# Nanobody design against a MarR family transcriptional regulator from Myxococcia

Target, the MarR family regulator: MAMDWIEKLVESWTREEPTVNFASVPAMIRLARLGTLFEIFQHDVLEPFELTPGDYAVLAVLATHHRSGQPGALNPSRLHGQLRRSSGGMTKIMKRLEGAELIERTRDPEDGRGMLVTLTPRGLALHDRVFRAFGAASSRLLAPLSGEEQAELNRALKRTLDTLDAFEASGSRSRESRSSTT

Starting nanobody, numbered sequentially along its chain: QVQLVESGGGLVQTGDSLRLSCAASGRTLRIYAMGWFRQAPGKERELVAAILLDVGIPYYADFAKGRFTISRDNAKNMLYLRMSSLKPEDTAVYYCAARLRESDPDEAENYDYWGQGTQVTVSS

In silico complex, binder last:
């Protein structure tokens, strides 16, 4: 019987180090591959719209706020807080989106010195088109999996995320991303 | 969509070392793994070594363990094979290969892209 790549690696390592448990390593290798493939998928969906993943993330946060029945505007601090990027990269994204007339800055009526960021009608329309494109592309990508198989995948991913989030919260030294409540 | 170009082959003596290089170009982001195969006269291609690009984990044929080292330079899209303690039975054409999917690393039919090959000859 032919073994796949990861099975051959684990067999080799187990022979060399019989007291070490390698049972979790296949999943970790496959997660790395899935991360790479998801990145390519995002790029492929966004390319026709001339948006980066960062560009779309800003549009998506603003669009979500708009659809919640609130004014579609956020101050820059709230926007940075809802995104994991809080550096000068955000400044470049905001300038690009403003130059493309997808967002605008307006004076905060509650704070005379503050500014709010909001989607323009063009920005909202573009977001909606991209959102539909992601939905369609995701459906095509996963179509070979049955509905039951997709549900099983989602449950396994959710448990994995919960595990990794708990580990990060308990002792990771990082510049941290905020843990989400589920 | 992917081109692979090998270099570094040549004539060496038993016991010598040699480093092969493979330059990859084109749409390389989808590549799952790259590796080296060899083919001696009258024999089939056989895997020498391969490496998973996402994690940098190598896989070696038994004859290569301890003598050969596969490595990569992601910034330059280069794959290397350092061969040491060379023997006459290592004489072969060496091919760089790349594959897009997870499956048996030993099977040449699972590799999607191939270089033209570089000759290594080890004299006694």
């Amino acid at each position: 019987m032919a073994m796949d790549w990861i099975e051959k690696l684990v067999e080799s390592w187990t022979r060399e180090e019989p007291t070490v448990n390698f049972a979790s390593v296949p999943a970790m290798i496959r997660l790395a591959r899935l991360g790479t493939l998801f990145e390519i998928f995002q790029h492929d969906v966004l390319e026709p719209f001339e948006l980066t993943p960062g560009d779309y993330a800003v549009l998506a946060v603003l669009a979500t706020h708009h659809r919640s029945g609130q004014p579609g505007a956020l101050n820059p601090s709230r926007l940075h807080g809802q995104l994991r990027r809080s550096s000068g990269g955000m400044t470049k994204i905001m300038k690009r989106l403003e130059g493309a007339e997808l967002i605008e800055r307006t004076r905060d009526p509650e704070d005379g010195r503050g500014m709010l960021v909001t989607l323009t009608p063009r920005g909202l329309a573009l977001h909606d088109r991209v959102f539909r494109a992601f939905g369609a592309a995701s459906s095509r990508l996963l179509a070979p999996l049955s509905g039951e198989e997709q549900a099983e995948l989602n449950r396994a991913l959710k448990r994995t995320l919960d595990t990794l989030d708990a580990f990060e919260a308990s002792g990771s030294r990082s510049r941290e991303s905020r843990s989400s409540t589920t | 969509q992917v081109q692979l170009v090998e270099s570094g082959g040549g004539l060496v003596q038993t016991g010598d070392s040699l480093r092969l290089s493979c330059a990859a170009s084109g749409r390389t982001l989808r590549i799952y793994a790259m590796g080296w195969f060899r083919q001696a006269p009258g024999k089939e291609r056989e895997l020498v070594a391969a490496i998973l690009l996402d994690v940098g984990i190598p896989y070696y044929a038994d004859f290569a363990k301890g003598r050969f080292t596969i490595s990569r330079d992601n910034a330059k899209n280069m794959l290397y094979l350092r061969m040491s303690s060379l023997k006459p039975e290592d004489t072969a054409v060496y091919y760089c290969a790349a594959r897009l999917r997870e499956s048996d690393p030993d099977e040449a039919e699972n590799y999607d892209y191939w270089g033209q090959g570089t000759q290594v000859t080890v004299s006694s």

Nothing was measured in the lab; all structures and effects on binding are a model's predictions.

1. The first design, Y32V-containing and written in full as Y32->V/L52->R/S103->N/P105->L, was predicted to bind far more weakly than the starting nanobody, which remained the current lead. In the starting complex, the binder's Y32 (CDR1), L52 (CDR2) and P105 (CDR3) all rested against target W5, while S103 (CDR3) only grazed it. Y32 also met target R33, and P105 met target K8. The altered binder could not be placed reliably on the target. Removing an aromatic ring and putting a charge beside the tryptophan may have spoiled its surroundings, but no single replacement could be blamed.

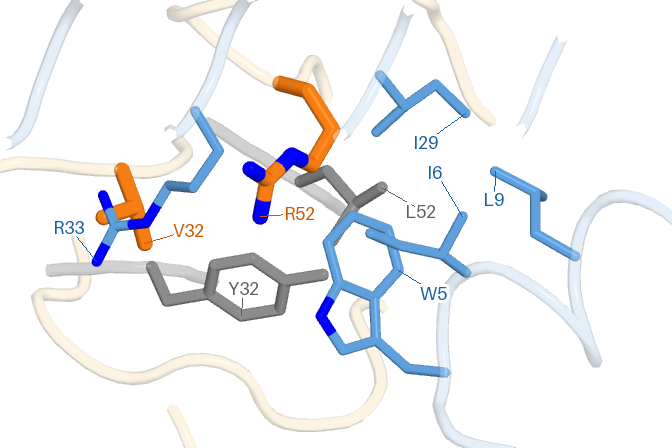
Binder L52->R and Y32->V near target W5, I29 and R33, with old side chains in gray, new ones in orange and target residues in blue. In every panel, a dashed line is a polar contact in that particular model; only those that persist from model to model count as bonds in the text.

2. With A33->I alone, in CDR1, predicted affinity fell sharply, and the design was dropped. The binder's alanine had lain against target W5, and the isoleucine version gave no dependable complex. A larger, branched side chain probably could not be accommodated there among the neighbors it had in the starting sequence.

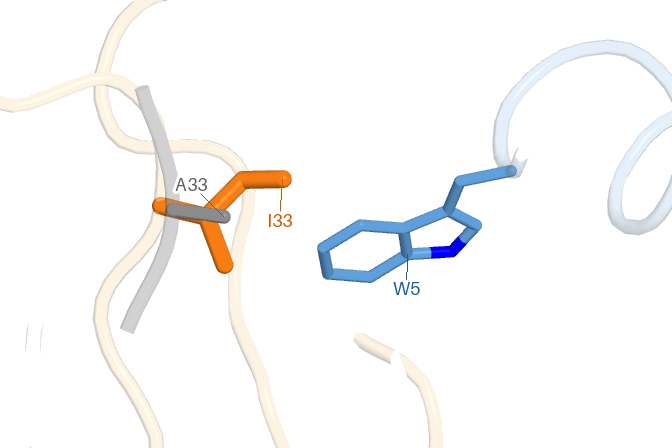
Binder A33->I beside target W5.

3. A33->I/L52->F/I57->L was a much poorer predicted binder than the starting nanobody and was also dropped. Binder A33 and L52 had both touched target W5, while I57 in CDR2 had covered a hydrophobic patch formed by target L9, W13 and I29. No trustworthy arrangement emerged for the new side chains. Since A33->I alone had caused a similar loss, the result showed only that the CDR2 replacements did not rescue it here.

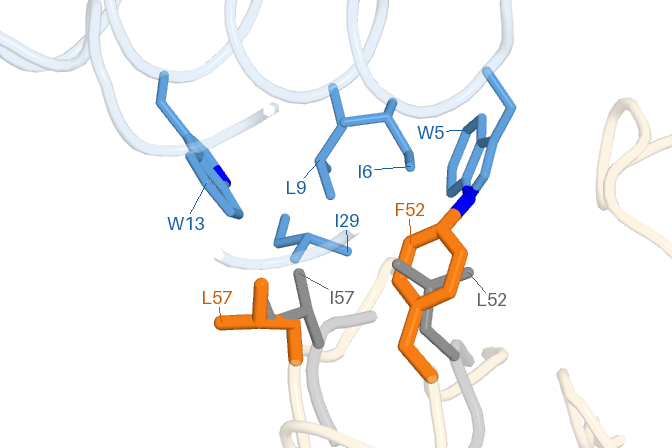
Binder I57->L and L52->F with target W5, L9, W13 and I29.

4. The single replacement Y32->K made the nanobody far less likely to bind, by the model, so the current lead stood. The binder's tyrosine had lain against target W5 and R33, and with lysine the model found no convincing way to dock the chains. An aromatic ring offers a broad face to both tryptophan and arginine. Lysine lacks that face and would bring a positive charge near target R33, either of which could account for the loss.

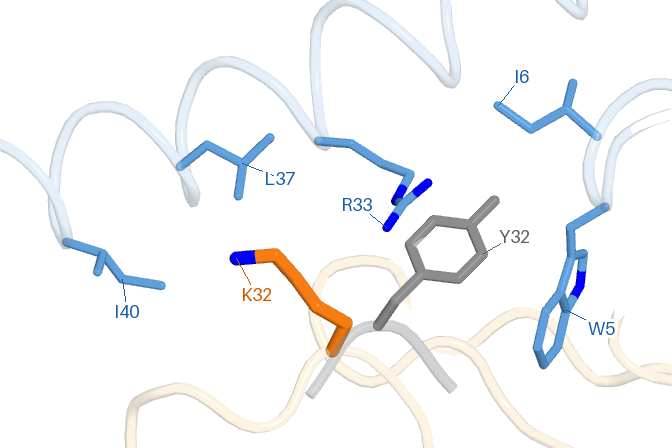
Binder Y32->K with target W5, R33, L37 and I40.

5. L29->A/L52->F/R99->L was predicted to bind more tightly and became the current lead. In CDR2, binder F52 kept the leucine's contact with target W5 and also reached target I29. In CDR1, the smaller A29 still touched target I40. In CDR3, R99 had leaned on target W5, whereas L99 made no lasting target contact. Binder A33, Y59 and E102 also lost their contacts with target W5, L9 and I6, respectively. The phenyl ring may have fitted the hydrophobic surface better, or removing the arginine may have helped, but the effects were not separated.

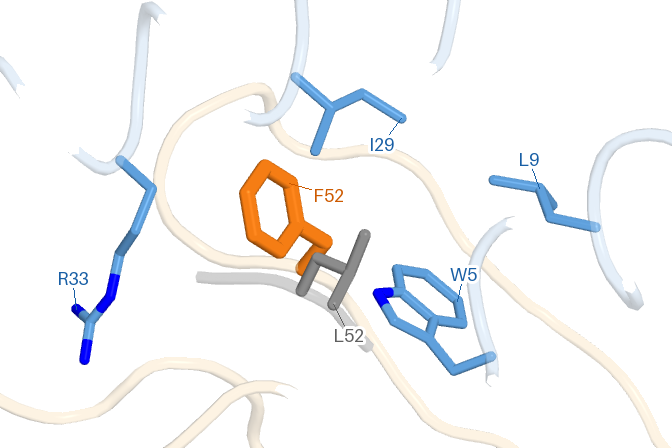
Binder L52->F among target W5, L9, I29 and R33.

6. F52->L/E102->D/D104->P left predicted affinity about the same and was not adopted. Back as leucine, binder residue 52 held target W5 but let go of target I29. In CDR3, D102 preserved the salt bridge to target R30, gained a hydrogen bond to target W5 and no longer sat near the like charge of target D4. Binder P104 traded a salt bridge with target K8 for contact with W5, and binder Y59 regained target L9. Gains and losses may have canceled.

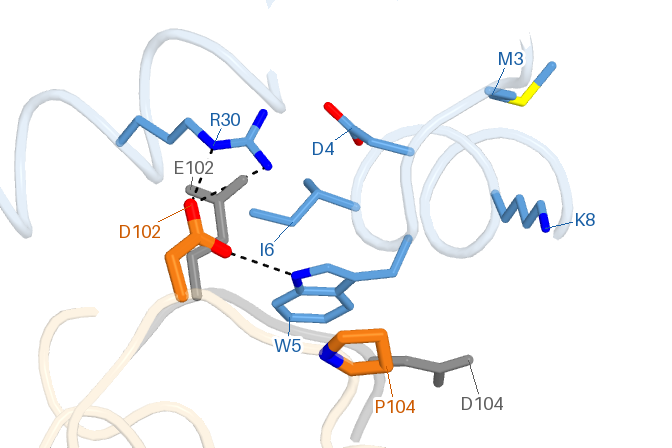
Binder E102->D and D104->P with target D4, W5, K8 and R30.

7. F52->W/L100->I/D104->G was predicted to diminish binding greatly, and the current lead was kept. Binder F52 had sat against target W5 and I29, the backbone of L100 in CDR3 had hydrogen-bonded to target R33, and D104 had paired with target K8. The new complex was too uncertain to read. Tryptophan may have been too bulky, isoleucine may have shifted the backbone, and glycine removed a charge while probably loosening the loop.

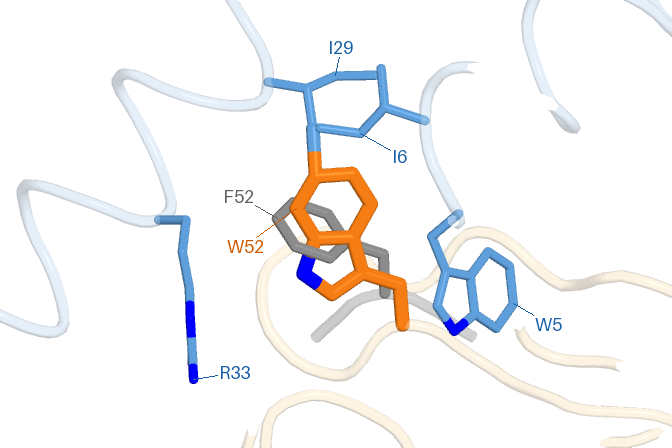
Binder F52->W with target W5, I6, I29 and R33.

8. Predicted affinity fell with R30->I/E102->D/D104->P, which was set aside. In CDR1, binder I30 kept the backbone hydrogen bond to target R33 but lost the arginine's contact with target I40. Binder D102 still paired with target R30, though it lay against the like-charged target D4, and P104 gave up the salt bridge to target K8 for only glancing contacts. Binder Y32 slipped off target W5 and binder D54 stopped resting on target R33, while binder R27 gained a salt bridge to target D44 and binder A33 met W5 again. The same CDR3 pair had been tolerated in design 6, so the loss probably involved I30 or the different residue at position 52.

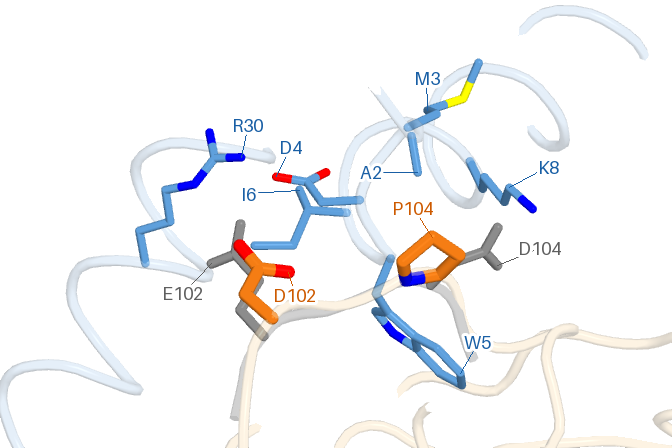
Binder E102->D and D104->P with target A2, M3, D4, K8 and R30.

9. R30->N/Y32->N/F52->W/D54->G produced a far poorer predicted binder, leaving the current lead in place. Binder R30 had touched target R33 and I40, Y32 had engaged target W5 and R33, and F52 had met target W5 and I29. D54 in CDR2 had rested on target A32 and R33 and hydrogen-bonded to target T36. The model settled on no reliable complex. Shrinking Y32 and D54 plausibly stripped away much of the surface around target R33, and the tryptophan shared with design 7 was again a suspect.

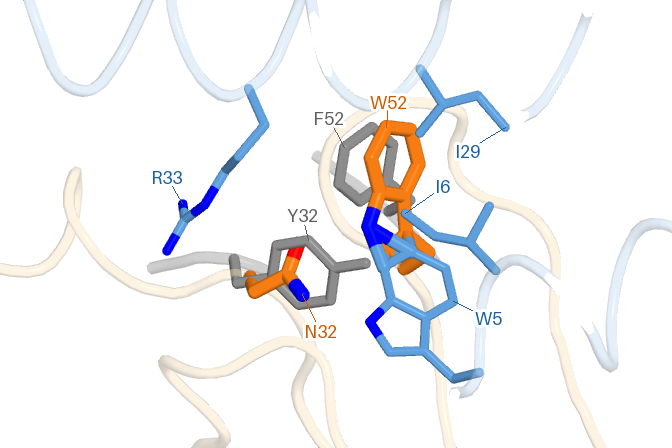
Binder F52->W and Y32->N with target W5, I29 and R33.

10. R30->S/F52->L/S103->K/D104->P was predicted to bind about as tightly as the current lead and did not displace it. Binder S30 kept the backbone hydrogen bond to target R33 without reaching target I40, and L52 lost target I29. Binder K103 only brushed target W5, as the serine had. P104 exchanged the salt bridge to target K8 for contact with W5, and binder E102 regained target I6. A backbone bond needs no particular side chain, which may explain why serine was tolerated. It also suggested that losing target I40 did not by itself explain design 8.

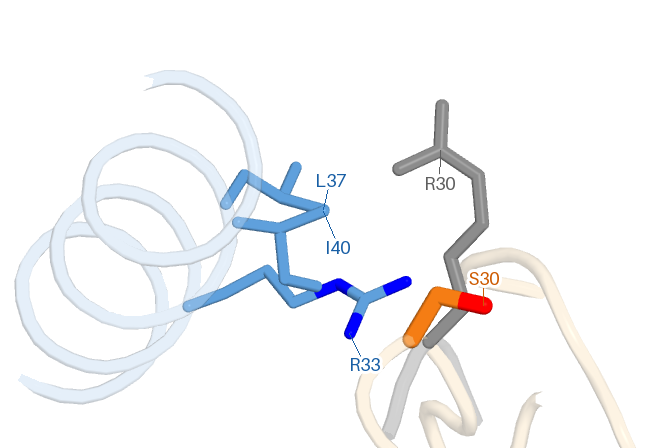
Binder R30->S near target R33, L37 and I40.

11. R30->S/F52->L/E102->D/S103->L was about equally likely to bind, by the model, and was not carried forward. Binder S30 again kept only its backbone bond to target R33, while L52 this time reached both target W5 and I29. Binder D102 hydrogen-bonded to target W5 and kept its salt bridge with target R30, and L103 hardly met the target. Binder R27 picked up target D44, and binder D104 settled against W5. These added contacts brought no net predicted gain, and leucine again appeared to be a workable alternative at position 52.

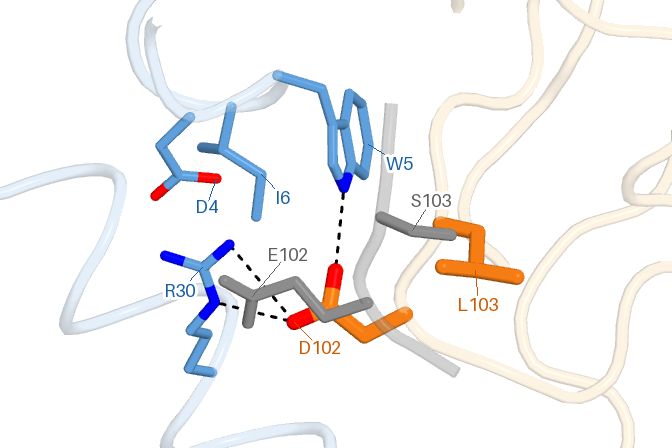
Binder E102->D and S103->L with target D4, W5, I6 and R30.

12. Predicted affinity rose with A50->I/L53->V/I57->L/S103->K, which became the current lead. Binder positions 50 and 53 in CDR2 had no stable target contact before or after, and K103 merely skimmed target W5. Binder I57 had touched target L9 and W13, whereas L57 lay against target I29, and binder F52 and Y59 took up contact with L9. Binder I31 gained a backbone hydrogen bond to target R33, and binder E102 was no longer close to target D4. Against this, binder A29 lost target I40 and binder Y32 no longer rested on target W5. The pattern suggested that CDR2 had resettled on the hydrophobic patch, though no one replacement could be credited.

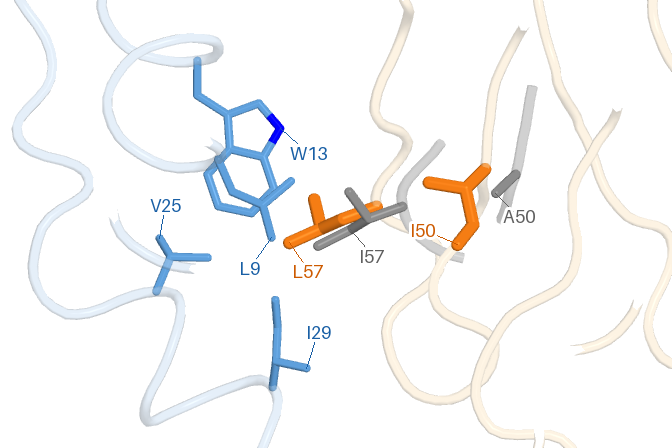
Binder I57->L and A50->I with target L9, W13, V25 and I29.

13. R30->L/D54->Y/L57->N/P58->E was predicted to bind much more weakly and was discarded. Binder R30 had contacted target R33 and I40, and D54 had formed a salt bridge with target R33 and a hydrogen bond with target T36. Further along CDR2, L57 had touched target I29 and the backbone of P58 had hydrogen-bonded to target W13. The design had no credible docked structure. It put a bulky ring in place of a small acid and polar side chains beside a hydrophobic patch, and either mismatch could have been costly.

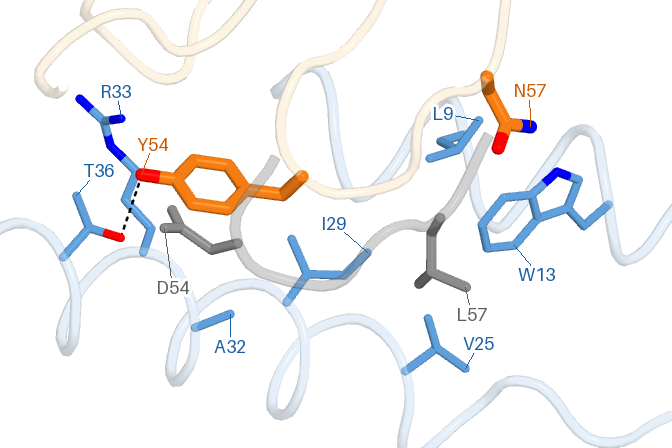
Binder D54->Y and L57->N with target W13, I29, A32, R33 and T36.

14. R30->E alone was predicted to diminish binding severely, so the current lead held. The binder's arginine had lain along target I40 while its backbone bonded to target R33, and the glutamate version could not be positioned with any certainty. Serine had been tolerated in designs 10 and 11, so the negative charge seemed a likelier cause than the missing arginine. Repulsion from target D44, about a helical turn beyond I40, was one possibility, but no modeled contact established it.

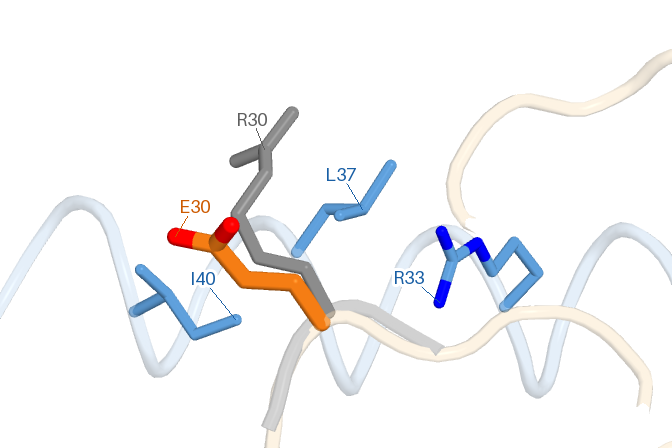
Binder R30->E, laid onto the earlier design's pose, with target R33, L37 and I40.

15. A33->I, now made on design 12, was predicted to boost binding and gave the new current lead. The binder's alanine had no persistent target contact in this background, and the isoleucine only grazed target W5, while binder D54 lost its salt bridge to target R33. These contacts did not explain the gain. The same replacement had been very damaging in design 2, where the alanine sat directly against W5, so the intervening replacements may have made room for a larger side chain.

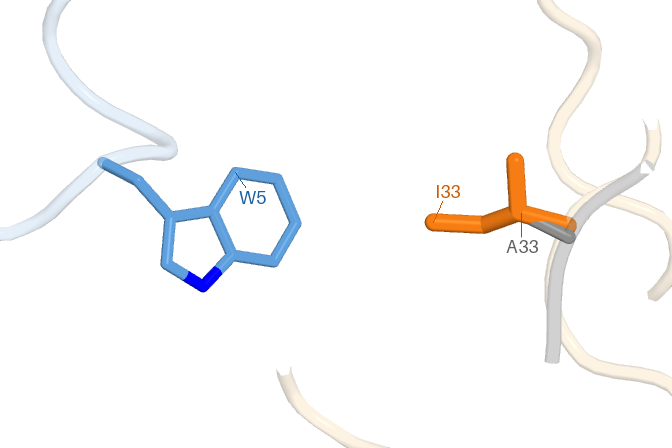
Binder A33->I next to target W5.

Design 15 was the best overall and a far better predicted binder than the starting nanobody, with a confidently modeled interface. It carried L29->A/A33->I/A50->I/L52->F/L53->V/I57->L/R99->L/S103->K.

Final nanobody: QVQLVESGGGLVQTGDSLRLSCAASGRTARIYIMGWFRQAPGKERELVAIIFVDVGLPYYADFAKGRFTISRDNAKNMLYLRMSSLKPEDTAVYYCAALLREKDPDEAENYDYWGQGTQVTVSS

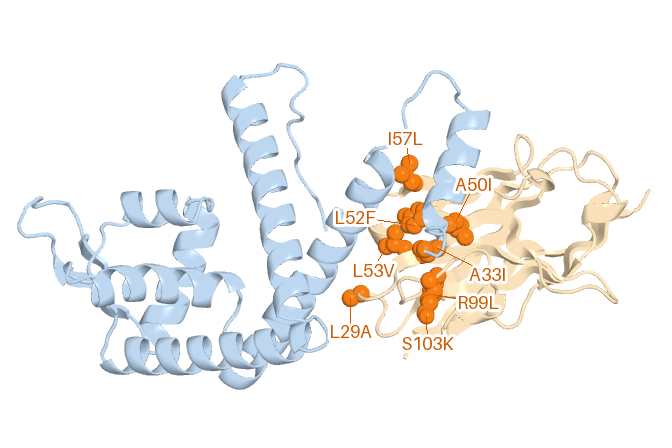
The whole final complex, with the target in pale blue, the binder in pale orange and side chains that differ from the start as orange spheres.

The predictions favored a binder that covered the target's hydrophobic W5, L9, W13 and I29. In the final design, binder F52 spanned that patch, supported by the aliphatic V55 and L57, the aromatic Y59 and a backbone hydrogen bond from P58 to target W13. Binder E102, D104 and P105 closed around target W5, with the acids pairing with target R30 and K8, respectively. Leucine at 52, aspartate at 102 and proline at 104 were tolerated in some combinations.

Around target R33, the predictions favored an aromatic side chain at binder position 32, backbone hydrogen bonds from binder R30 and L100, and the small, polar D54, which hydrogen-bonded to target T36. The binder's framework K65 added a salt bridge to target E16.

The clearest things to avoid, by the model, were lysine at binder position 32 and glutamate at 30. Tryptophan at 52, loss of D54 and polar residues at 57 and 58 appeared only in much poorer predicted binders, although never alone. Isoleucine at 33 depended on its setting: every replacement in the much poorer design 3 was also present in the final design, so the predictions favored retesting a rejected replacement once its neighbors had changed.